# Reading a nanobody interface on a NIPSNAP protein

The target is a NIPSNAP protein from the bacterial family Micromonosporaceae, and the sequence used may be a single domain of it. The binder is a nanobody, a small single-domain antibody. Both are numbered sequentially along the chains shown.

Target sequence: MIAEFRTYRCAAADLDRLAARLHAAAVPVLTDLGAEVLGPWNRIRPEGGELRYVVHWRDAAHQEQGWLEFARDRRWIEARRSPIAITIDRDVWSV

Starting nanobody: QVQLVESGGGLVQAGGSLRLSCVVSGSDLSGKIAGWYRQAPGKQRELVAAIYGYNDTYYVDSVKGRFTISKDNAKKTVYLQMNSLKPEDTADYFCNLYDVYGQFEDVWGQGTQVTVSS

Structure prediction before any mutation:
């Protein structure tokens, strides 16, 4: 099993919209692809908004194919209709 | 460094046509979803069309049947053919590249203005 930690950083004014997008679109899509999602959790820092979540994948093949299918899912495409400027940090662990 | 440069915008009468081009430098189109977004004055930027691979396309309902997204991988260019243009299509149009594996931030162009007069 693989644990993928994802941290998003954005302008503080965008954090609520980012969190809503992940709850309403990203989590359901990832769940339908057989992943388990923990979070997302968020906070405001002096440098801006921060959001974290964890994705559990069965293995590396599931992770790779899962992100490909996620990117093409119409729910996620529609959620990105109104873009948010973010930076992304990923950290991947075997479990 | 990846850069996107849009061109082909301008002023056109309602019912007319325009073809937008987006030239990509610093990357190829492999592993990317290419998209066109638009932003009208006072509104948020919104997705218009997207393409992945040869035939996997998406269009917002308001442009279906009128707009066609395509790409030329050898020229690293993404196109938006806009036919039967309406005044409500007036906006700045932006090219976007999205990494299908979620590993990198989106890349954006500077935009090209489309104005459709009634």
């Amino acid at each position: 099993m693989i644990a993928e930690f994802r941290t998003y950083r954005c302008a503080a004014a965008d954090l609520d919209r980012l969190a809503a997008r992940l709850h309403a679109a990203a989590v359901p899509v990832l769940t339908d692809l057989g992943a388990e999602v923990l979070g997302p959790w968020n906070r405001i820092r002096p440098e801006g908004g921060e959001l974290r979540y964890v994705v559990h994948w069965r293995d590396a093949a599931h992770q790779e194919q899962g992100w490909l299918e996620f990117a093409r899912d119409r729910r996620w495409i529609e959620a990105r209709r109104s873009p948010i400027a973010i930076t992304i940090d990923r950290d991947v662990w075997s479990v | 460094q990846v850069q996107l440069v849009e061109s082909g915008g301008g002023l056109v009468q309602a019912g007319g046509s325009l073809r937008l081009s987006c030239v990509v430098s610093g990357s190829d189109l492999s592993g990317k979803i290419a998209g066109w977004y638009r932003q009208a004055p006072g509104k948020q930027r919104e997705l218009v069309a997207a393409i992945y691979g040869y035939n996997d396309t998406y269009y917002v309902d308001s442009v279906k049947g009128r707009f066609t997204i395509s790409k030329d991988n050898a020229k690293k260019t993404v196109y938006l053919q806009m036919n039967s243009l309406k005044p409500e299509d007036t906006a700045d149009y932006f090219c976007n590249l999205y990494d299908v594996y979620g590993q990198f931030e989106d890349v954006w162009g500077q935009g090209t203005q489309v104005t459709v007069s009634s």

The target site combines a helical surface, a strand edge and a loop. The helices offer Trp67, Leu68, Phe70, Ala71, Trp76 and Ile77, interspersed with Arg72, Arg74, Glu78 and Arg80. Arg6, Tyr8, Ile88 and Arg90 lie on strands, while Arg81, Ser82, Pro83 and Ile86 lie in loops. The site is therefore both greasy and rich in positive charge.

In the starting model, the nanobody's Tyr98 packs on target Ala71 and Arg80 and hydrogen-bonds to Trp76. Binder Asp56 and Asp106 form salt bridges with target Arg72 and Arg80. Framework residues Tyr37, Arg45 and Trp108 pack on Pro83.

Structures and outcomes alike are computed, not measured: each verdict on binding is a prediction resting on a modelled interface. Each step below changes the running best, the most favorable design so far.

## Step 1: leucine in place of Ile33, phenylalanine in place of Tyr52

In CDR1, Ile33 packs on target Ala71. In CDR2, Tyr52 packs on target Leu68 and Arg72. What happens when the first changes shape and the second loses its hydroxyl?

Result: the pair is predicted to be advantageous, and it becomes the running best. Phe52 keeps the packing on Leu68 and Arg72, while Leu33 makes only slight contact with Ala71 and Arg80. A ring without a hydroxyl may suit greasy Leu68 better, but the two substitutions are not separated.

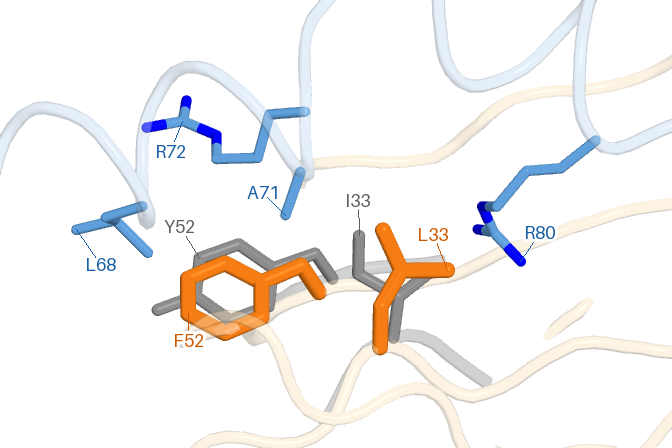
Leucine at 33 and phenylalanine at 52 (new side chains orange, old ones gray) near target Leu68, Ala71, Arg72 and Arg80 (blue). The close-ups each come from a single predicted structure, whose polar contacts are dashed; a bond that most other predictions lack is treated as absent in the text.

## Step 2: glutamate in place of Tyr98, asparagine in place of Asp106

Both residues sit in CDR3. Tyr98 packs on target Ala71 and Arg80 and hydrogen-bonds to Trp76; Asp106 forms a salt bridge with Arg80. Can a negative charge at 98 make up for a neutral side chain at 106?

Result: this is predicted to be severely damaging, so the running best stays. The model finds no reliable placement for either new residue. The likely cost is the lost aromatic ring, the lost charge at 106, or both.

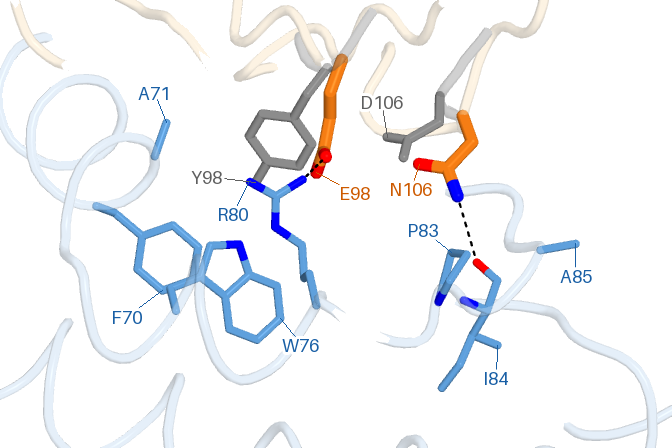
Glutamate at 98 and asparagine at 106, with target Ala71, Trp76, Arg80 and Pro83 among the residues drawn.

## Step 3: proline in place of Tyr98, phenylalanine in place of Tyr101

Tyr98 has the same contacts as before. Tyr101, also in CDR3, only grazes target Arg6, Glu64, Trp67 and Leu68. Does the loop accept a proline at one position and a more greasy ring at the other?

Result: the prediction is strongly harmful, and the running best is unchanged. Neither residue is placed with confidence. Proline supplies no aromatic ring for Ala71 and Trp76, which may explain the drop, though Phe101 could contribute.

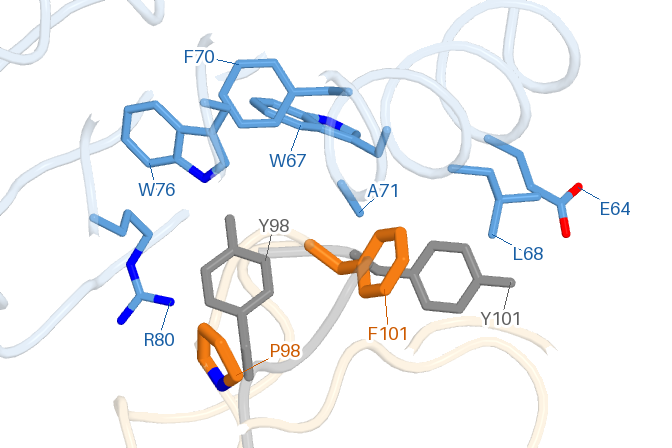
Proline at 98 and phenylalanine at 101, near target residues including Trp67, Leu68, Ala71, Trp76 and Arg80.

## Step 4: lysine in place of Phe52

Phe52 in CDR2 packs on target Leu68 and Arg72. Would a long, positively charged side chain serve here?

Result: lysine is predicted to be highly damaging, and Phe52 stays. The new side chain has no trustworthy position. Since this is a single substitution, the effect belongs to it: probably a positive charge is unwelcome beside Arg72 and a poor partner for Leu68.

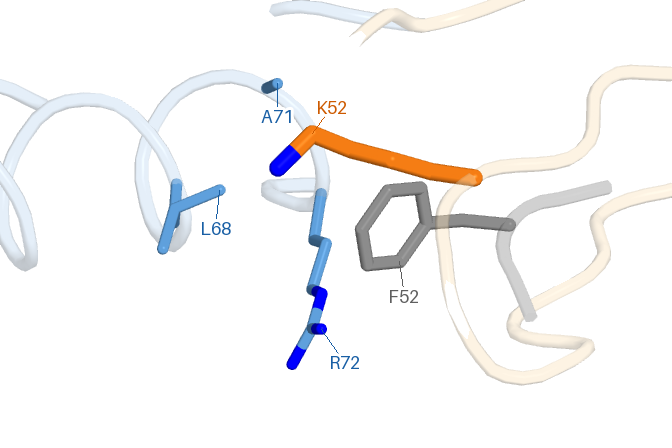
Lysine at 52, with target Leu68, Ala71 and Arg72.

## Step 5: phenylalanine in place of Leu33, leucine in place of Phe104

Leu33 in CDR1 lightly touches target Ala71 and Arg80, and Phe104 in CDR3 lightly touches Ile88. What if the larger side chain moves from one position to the other?

Result: a large loss is predicted, harmful enough to leave the running best in place. Phe33 now packs on Ile77, but Leu104 has no lasting contact. Elsewhere, Tyr98 loses its packing on Ala71 and its hydrogen bond to Trp76, while Val100 shifts from Leu68 to Trp67. Tyr101 gains packing on Trp67 and a backbone hydrogen bond to Arg90. The disturbance of Tyr98 is a plausible cause, but which substitution triggers it is unresolved.

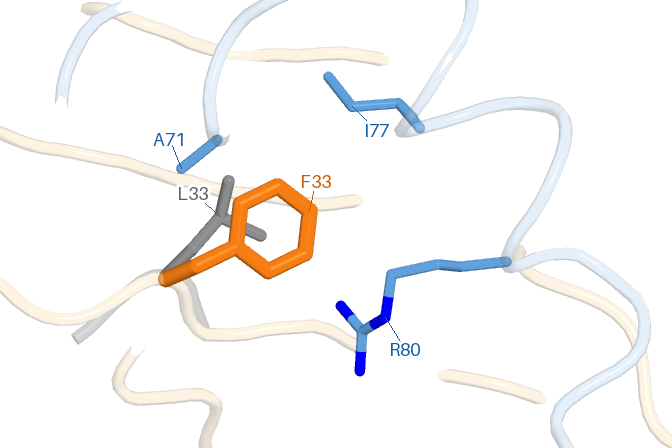
Phenylalanine at 33, with target Ala71, Ile77 and Arg80.

## Step 6: proline in place of Leu33, glutamine in place of Tyr98

Leu33 still makes its light contacts, and Tyr98 its packing on Ala71 and Arg80 and its hydrogen bond to Trp76. Can glutamine, polar but not aromatic, take over at 98 while proline occupies 33?

Result: the pair is predicted to be very damaging and is not carried forward. Gln98 only skims Ala71, Trp76 and Arg80, and Pro33 only skims Ala71. Phe52 trades Leu68 for Ala71, Val100 loses Ala71, and Tyr101 gains a backbone hydrogen bond to Arg90. Loss of the aromatic ring at 98 is a likely contributor, with proline's share unknown.

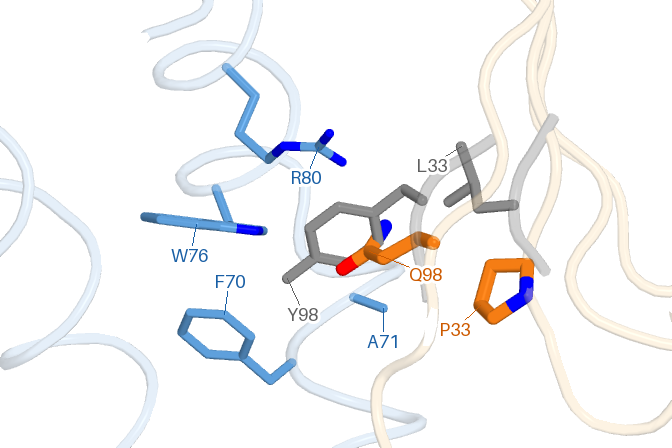
Proline at 33 and glutamine at 98, with target Phe70, Ala71, Trp76 and Arg80.

## Step 7: alanine in place of Val100

Val100 in CDR3 packs on target Leu68 and Ala71. Is there anything to gain, or only packing to lose, by trimming it?

Result: alanine is predicted to be greatly advantageous and joins the running best. Yet Ala100 touches Trp67, Leu68 and Ala71 only lightly, and Phe52 loses its packing on Leu68. The listed contacts do not explain the gain; a smaller side chain may simply fit more easily.

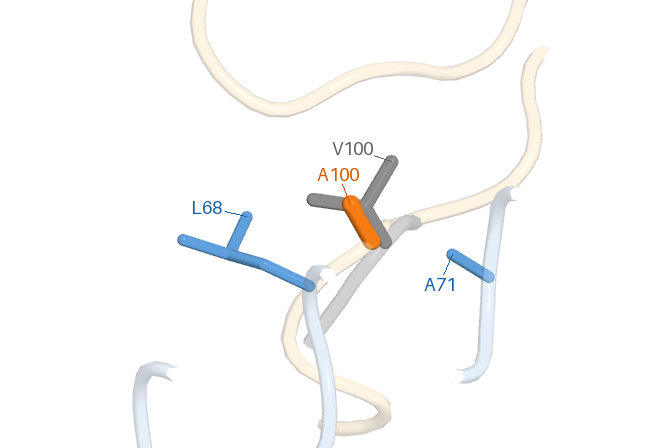
Alanine at 100, with target Leu68 and Ala71.

## Step 8: threonine in place of Tyr98

Tyr98 packs on target Ala71 and Arg80 and hydrogen-bonds to Trp76. Is a small side chain that keeps a hydroxyl enough?

Result: threonine is predicted to be sharply harmful, and Tyr98 remains. Thr98 hydrogen-bonds to Arg80 but has no packing to show. Tyr101 gains a hydrogen bond to Glu64, while Glu105 loses one to the backbone of Ile88. A hydroxyl without the ring seems insufficient.

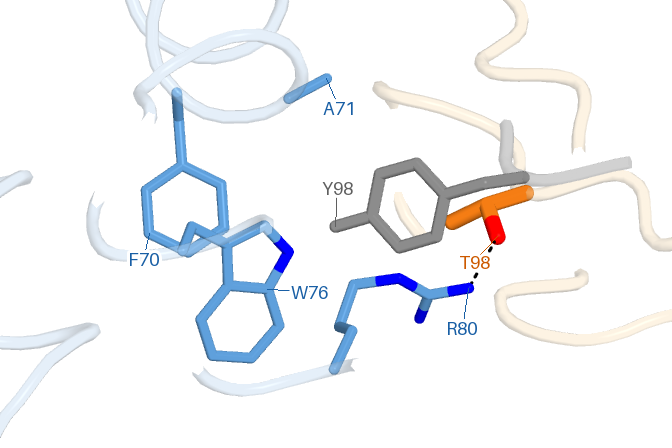
Threonine at 98, with target Phe70, Ala71, Trp76 and Arg80.

## Step 9: lysine in place of Tyr58, serine in place of Asn96

Tyr58 in CDR2 packs on target Arg74, Ile77 and Glu78. Asn96 in CDR3 brushes Arg80. Could lysine exploit the nearby glutamate?

Result: the combination is predicted to be severely harmful, and the running best holds. Neither new residue is confidently placed. Lysine loses the ring that packs on Ile77 and adds positive charge near Arg74, a plausible cost, though serine's part is not isolated.

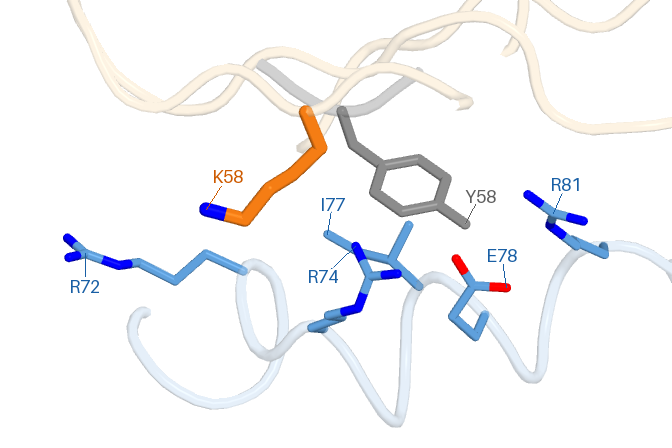
Lysine at 58, with target Arg72, Arg74, Ile77, Glu78 and Arg81.

## Step 10: alanine in place of Tyr101, aspartate in place of Phe104

Tyr101 in CDR3 packs on target Glu64 and Leu68, and Phe104 lightly touches Ile88. What follows when both rings go and a negative charge arrives?

Result: the pair is predicted to be helpful and becomes the running best. Ala101 packs on Trp67 and makes a backbone hydrogen bond to Arg90; Asp104 has no lasting contact. Phe52 regains Leu68, Ala100 packs on Phe70, and Glu105 forms a salt bridge with Arg6. In exchange, Gln103 loses Arg90, and Glu105 loses Thr87 and its hydrogen bond to the backbone of Ile88. The new salt bridge may help, but credit cannot be divided between the substitutions.

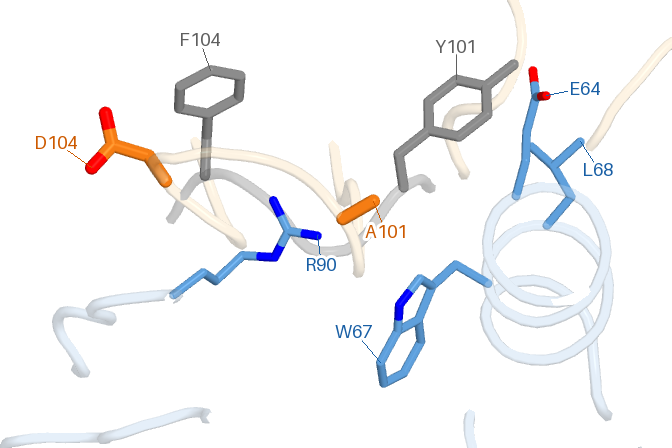
Alanine at 101 and aspartate at 104, with target Glu64, Trp67, Leu68 and Arg90.

## Step 11: valine in place of Ala100, arginine in place of Ala101

Ala100 packs on target Trp67 and Phe70 and makes a backbone hydrogen bond to Arg6. Ala101 packs on Trp67 and makes a backbone hydrogen bond to Arg90. Do larger side chains add anything?

Result: together they are predicted to be damaging, and both alanines stay. Val100 and Arg101 retain all the contacts just described, so the contacts do not explain the loss. Added bulk, or positive charge near Arg90, is possible.

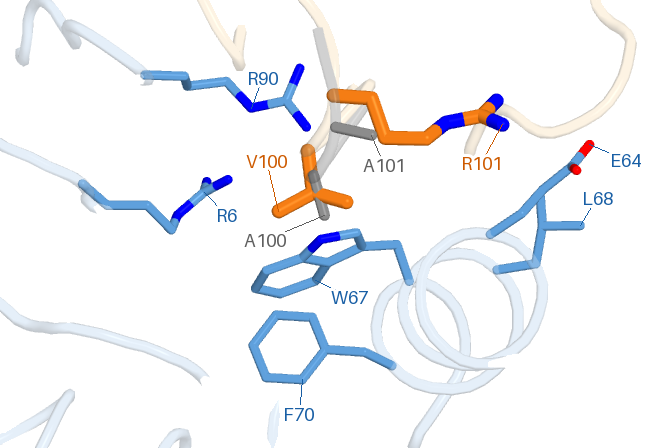
Valine at 100 and arginine at 101, with target Arg6, Trp67, Phe70 and Arg90 among the residues drawn.

## Step 12: tryptophan in place of Tyr58

Tyr58 packs on target Arg74, Ile77 and Glu78. Does a larger aromatic side chain improve on it?

Result: tryptophan is predicted to be tolerated, with essentially no change, so the running best keeps Tyr58. Trp58 packs on Ile77, Glu78 and Arg81 and hydrogen-bonds to Glu78. Nearby, Asp56 gains a salt bridge and Thr57 a backbone hydrogen bond, both with Arg74. One large aromatic probably stands in for the other.

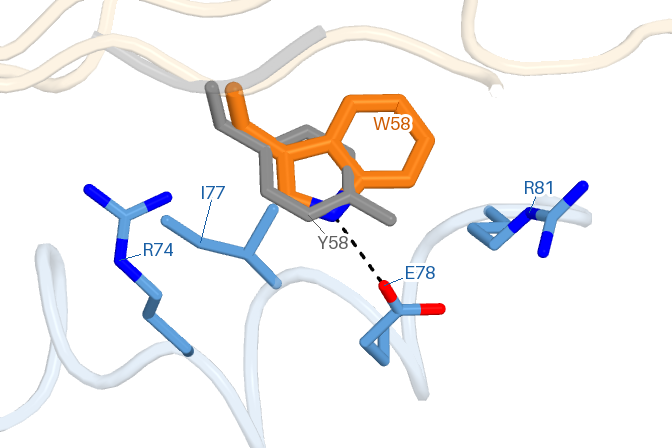
Tryptophan at 58, with target Arg74, Ile77, Glu78 and Arg81.

## Step 13: proline in place of Tyr98

Tyr98 now packs on target Ala71, Trp76 and Arg80 and hydrogen-bonds to Trp76. How does proline fare here without a partner substitution?

Result: it is predicted to be profoundly damaging, and Tyr98 is kept. The model gives proline no dependable placement. Alone, then, proline is enough to cause a large loss, probably because it lacks the aromatic ring.

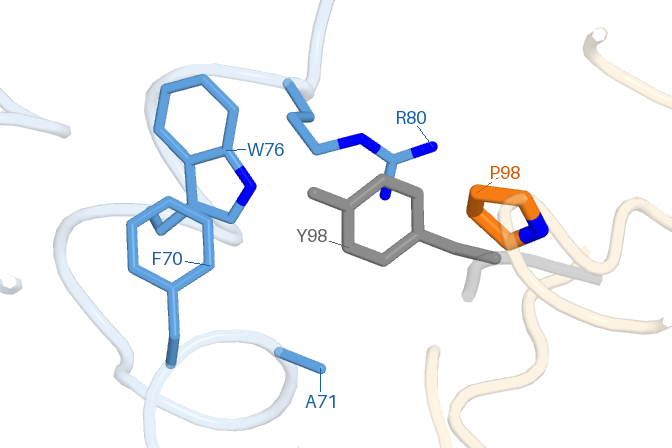
Proline at 98, laid onto the earlier design's pose, with target Phe70, Ala71, Trp76 and Arg80.

## Step 14: valine in place of Tyr98

The same tyrosine contacts are at stake. Is a greasy side chain without a ring sufficient?

Result: valine is predicted to be heavily harmful and is dropped. Val98 barely reaches Arg80. Asn96 gains a hydrogen bond to Arg80 and Glu105 packs on Thr87, but Glu105 loses its salt bridge with Arg6, and Ala100 loses its backbone hydrogen bond to Arg6 and its packing on Phe70. Valine is probably too small to replace the ring.

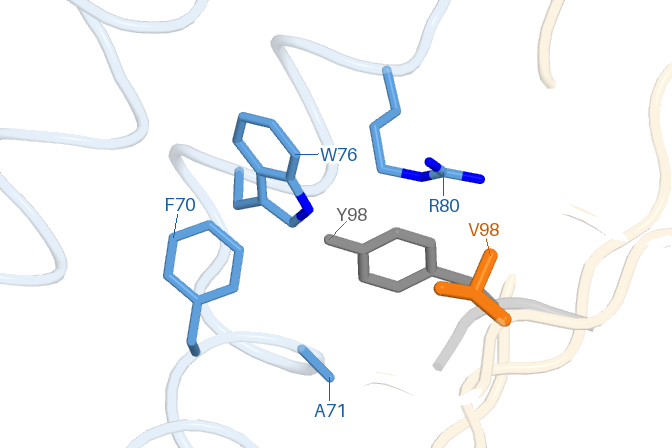
Valine at 98, with target Phe70, Ala71, Trp76 and Arg80.

## Step 15: valine in place of Tyr98, tyrosine in place of Asp106

Tyr98 keeps its packing and hydrogen bond, and Asp106 its salt bridge with target Arg80. Can a ring at 106 compensate for one removed at 98?

Result: no such rescue is predicted; the pair is extremely damaging, and the running best stands. Tyr106 hydrogen-bonds to Arg80 and packs on it and Pro83, but Val98 only grazes Arg80. Arg45 loses Pro83, Tyr58 loses Arg74, and Ala100 loses its backbone hydrogen bond to Arg6. The missing ring at 98 likely still matters, alongside the lost charge at 106.

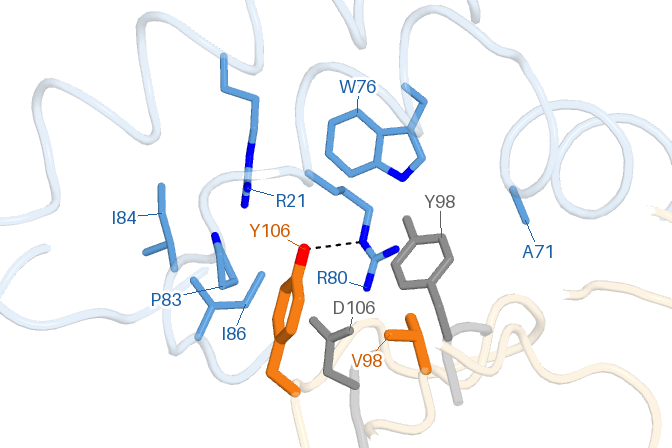
Valine at 98 and tyrosine at 106, with target Ala71, Trp76, Arg80 and Pro83 among the residues drawn.

## Step 16: glycine in place of Leu33, aspartate in place of Glu105

Leu33 now packs on target Ile77. Glu105 in CDR3 forms a salt bridge with Arg6, hydrogen-bonds to Tyr8, and packs on Tyr8 and Ile88. Is the same charge on a shorter side chain enough, with no side chain at 33?

Result: the prediction is strongly damaging, and neither substitution is kept. Both residues lack a reliable pose. Glycine cannot supply leucine's greasy packing, and aspartate may be too short, but their effects are not separated.

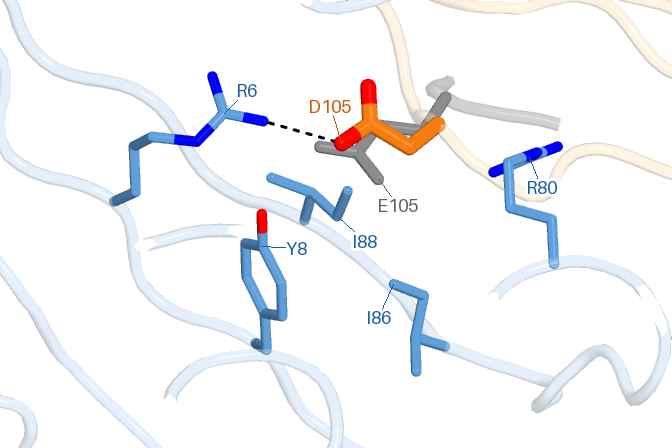
Aspartate at 105, with target Arg6, Tyr8, Arg80, Ile86 and Ile88.

## Step 17: lysine in place of Ala100, tyrosine in place of Glu105

Ala100 packs on target Trp67 and Phe70 and makes a backbone hydrogen bond to Arg6. Glu105 has its salt bridge with Arg6 and its contacts with Tyr8 and Ile88. What if a positive charge enters and a negative one leaves?

Result: a severe, harmful effect is predicted, and the running best remains. Lys100 keeps only Trp67, Tyr105 holds no steady contact, and Ala101 loses Trp67, though Asn96 gains a hydrogen bond to Arg80. The charge change beside Arg6 is a likely cause, shared between the two positions.

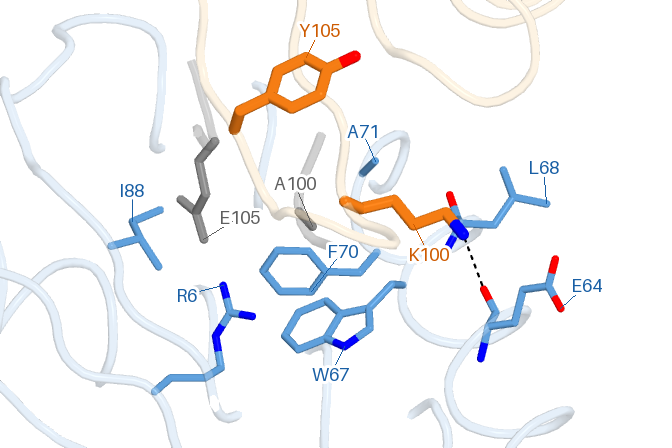
Lysine at 100 and tyrosine at 105, with target Arg6, Trp67, Phe70 and Ile88 among the residues drawn.

## Step 18: tyrosine in place of Phe52, asparagine in place of Asp106

Phe52 packs on target Leu68 and Arg72, and Asp106 forms a salt bridge with Arg80. Does restoring one hydroxyl matter when a charge is also removed?

Result: the pair is predicted to be markedly damaging and is not adopted. Tyr52 hydrogen-bonds to the backbone of Leu68 and packs on Arg72, but no longer packs on Leu68. Asn106 keeps a hydrogen bond to Arg80 without the salt bridge. Thr57 gains a backbone hydrogen bond to Arg74 and Asn96 a hydrogen bond to Arg80, while Tyr58 loses Arg74. The lost charge pairing may weigh most, but this step cannot prove it.

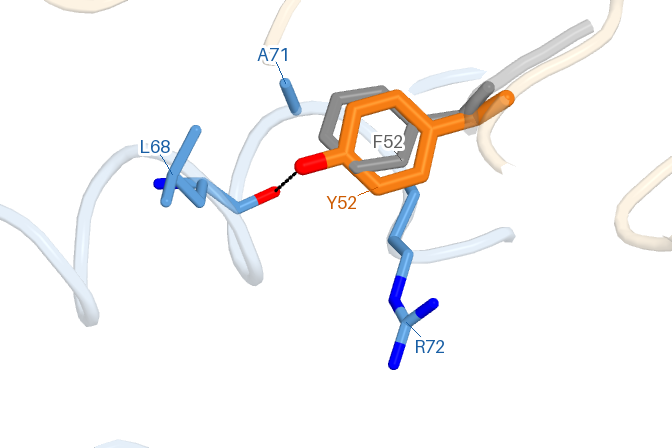
Tyrosine at 52, with target Leu68, Ala71 and Arg72.

## Step 19: glutamine in place of Asn96, tryptophan in place of Asp106

Asn96 lightly touches target Arg80, where Asp106 forms its salt bridge. Can a longer polar side chain and a large ring replace that arrangement?

Result: this is predicted to be gravely harmful, and the running best is unchanged. Neither residue is placed with confidence. Tryptophan cannot supply aspartate's negative charge, a probable cost, though glutamine's effect is unknown.

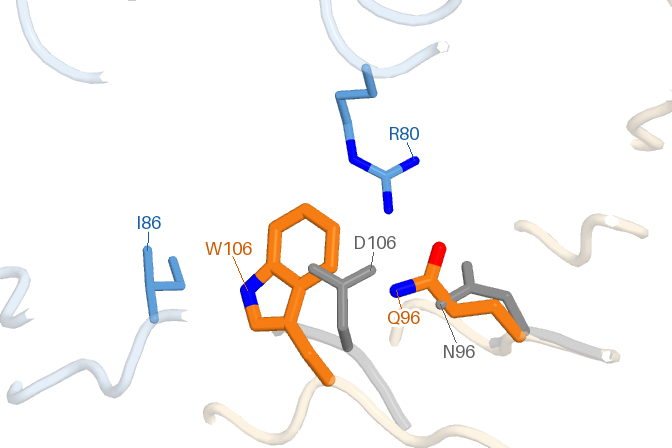
Glutamine at 96 and tryptophan at 106, laid onto the earlier design's pose, with target Arg80 and Ile86.

## The overall best

The best design is the one reached at Step 10. It carries Leu33, Phe52, Ala100, Ala101 and Asp104, and is predicted to bind far better than the start.

Final nanobody: QVQLVESGGGLVQAGGSLRLSCVVSGSDLSGKLAGWYRQAPGKQRELVAAIFGYNDTYYVDSVKGRFTISKDNAKKTVYLQMNSLKPEDTADYFCNLYDAAGQDEDVWGQGTQVTVSS

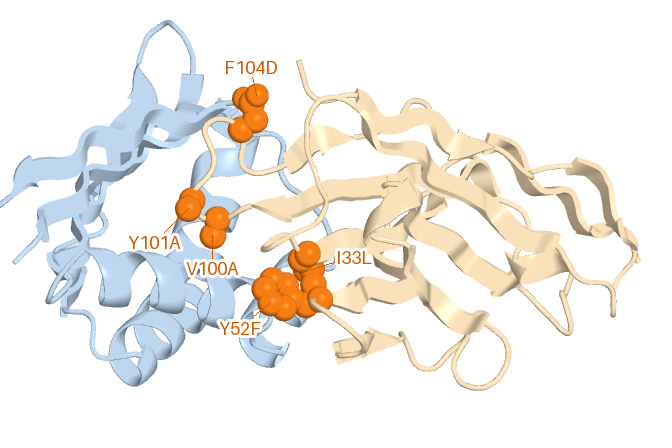
The whole final complex, with the target pale blue, the binder pale orange, and side chains that differ from the start shown as orange spheres.

## What this target wants from a binder

The predictions most clearly favor tyrosine at binder position 98, where it meets target Ala71, Trp76 and Arg80. Threonine, valine and proline each fail alone in the model, and glutamate and glutamine fail in pairs. A ring with a hydroxyl is the safest choice.

Position 52 favors an aromatic side chain against Leu68 and Arg72, and lysine is to be avoided. The preference for phenylalanine over tyrosine is less certain, because both comparisons included another substitution. Position 58 accepts tyrosine or tryptophan near Ile77 and Glu78; lysine looks risky, though it was tried only alongside another change.

The target's arginines appear to reward negative charge. Asp106 faces Arg80, and every replacement tried there accompanied a large predicted loss, always with a second substitution. Glu105, facing Arg6, carries the same caution. Asp56, paired with Arg72, was never varied.

Near Trp67 and Phe70, the predictions favor a small residue at 100: alanine alone brought a large gain over valine. Alanine at 101 and aspartate at 104 are favored only as a pair. Leucine at 33 belongs to the best design, but its own contribution is unresolved. The framework contacts around Arg81 and Pro83 were not tested, so keeping them is prudent rather than proven.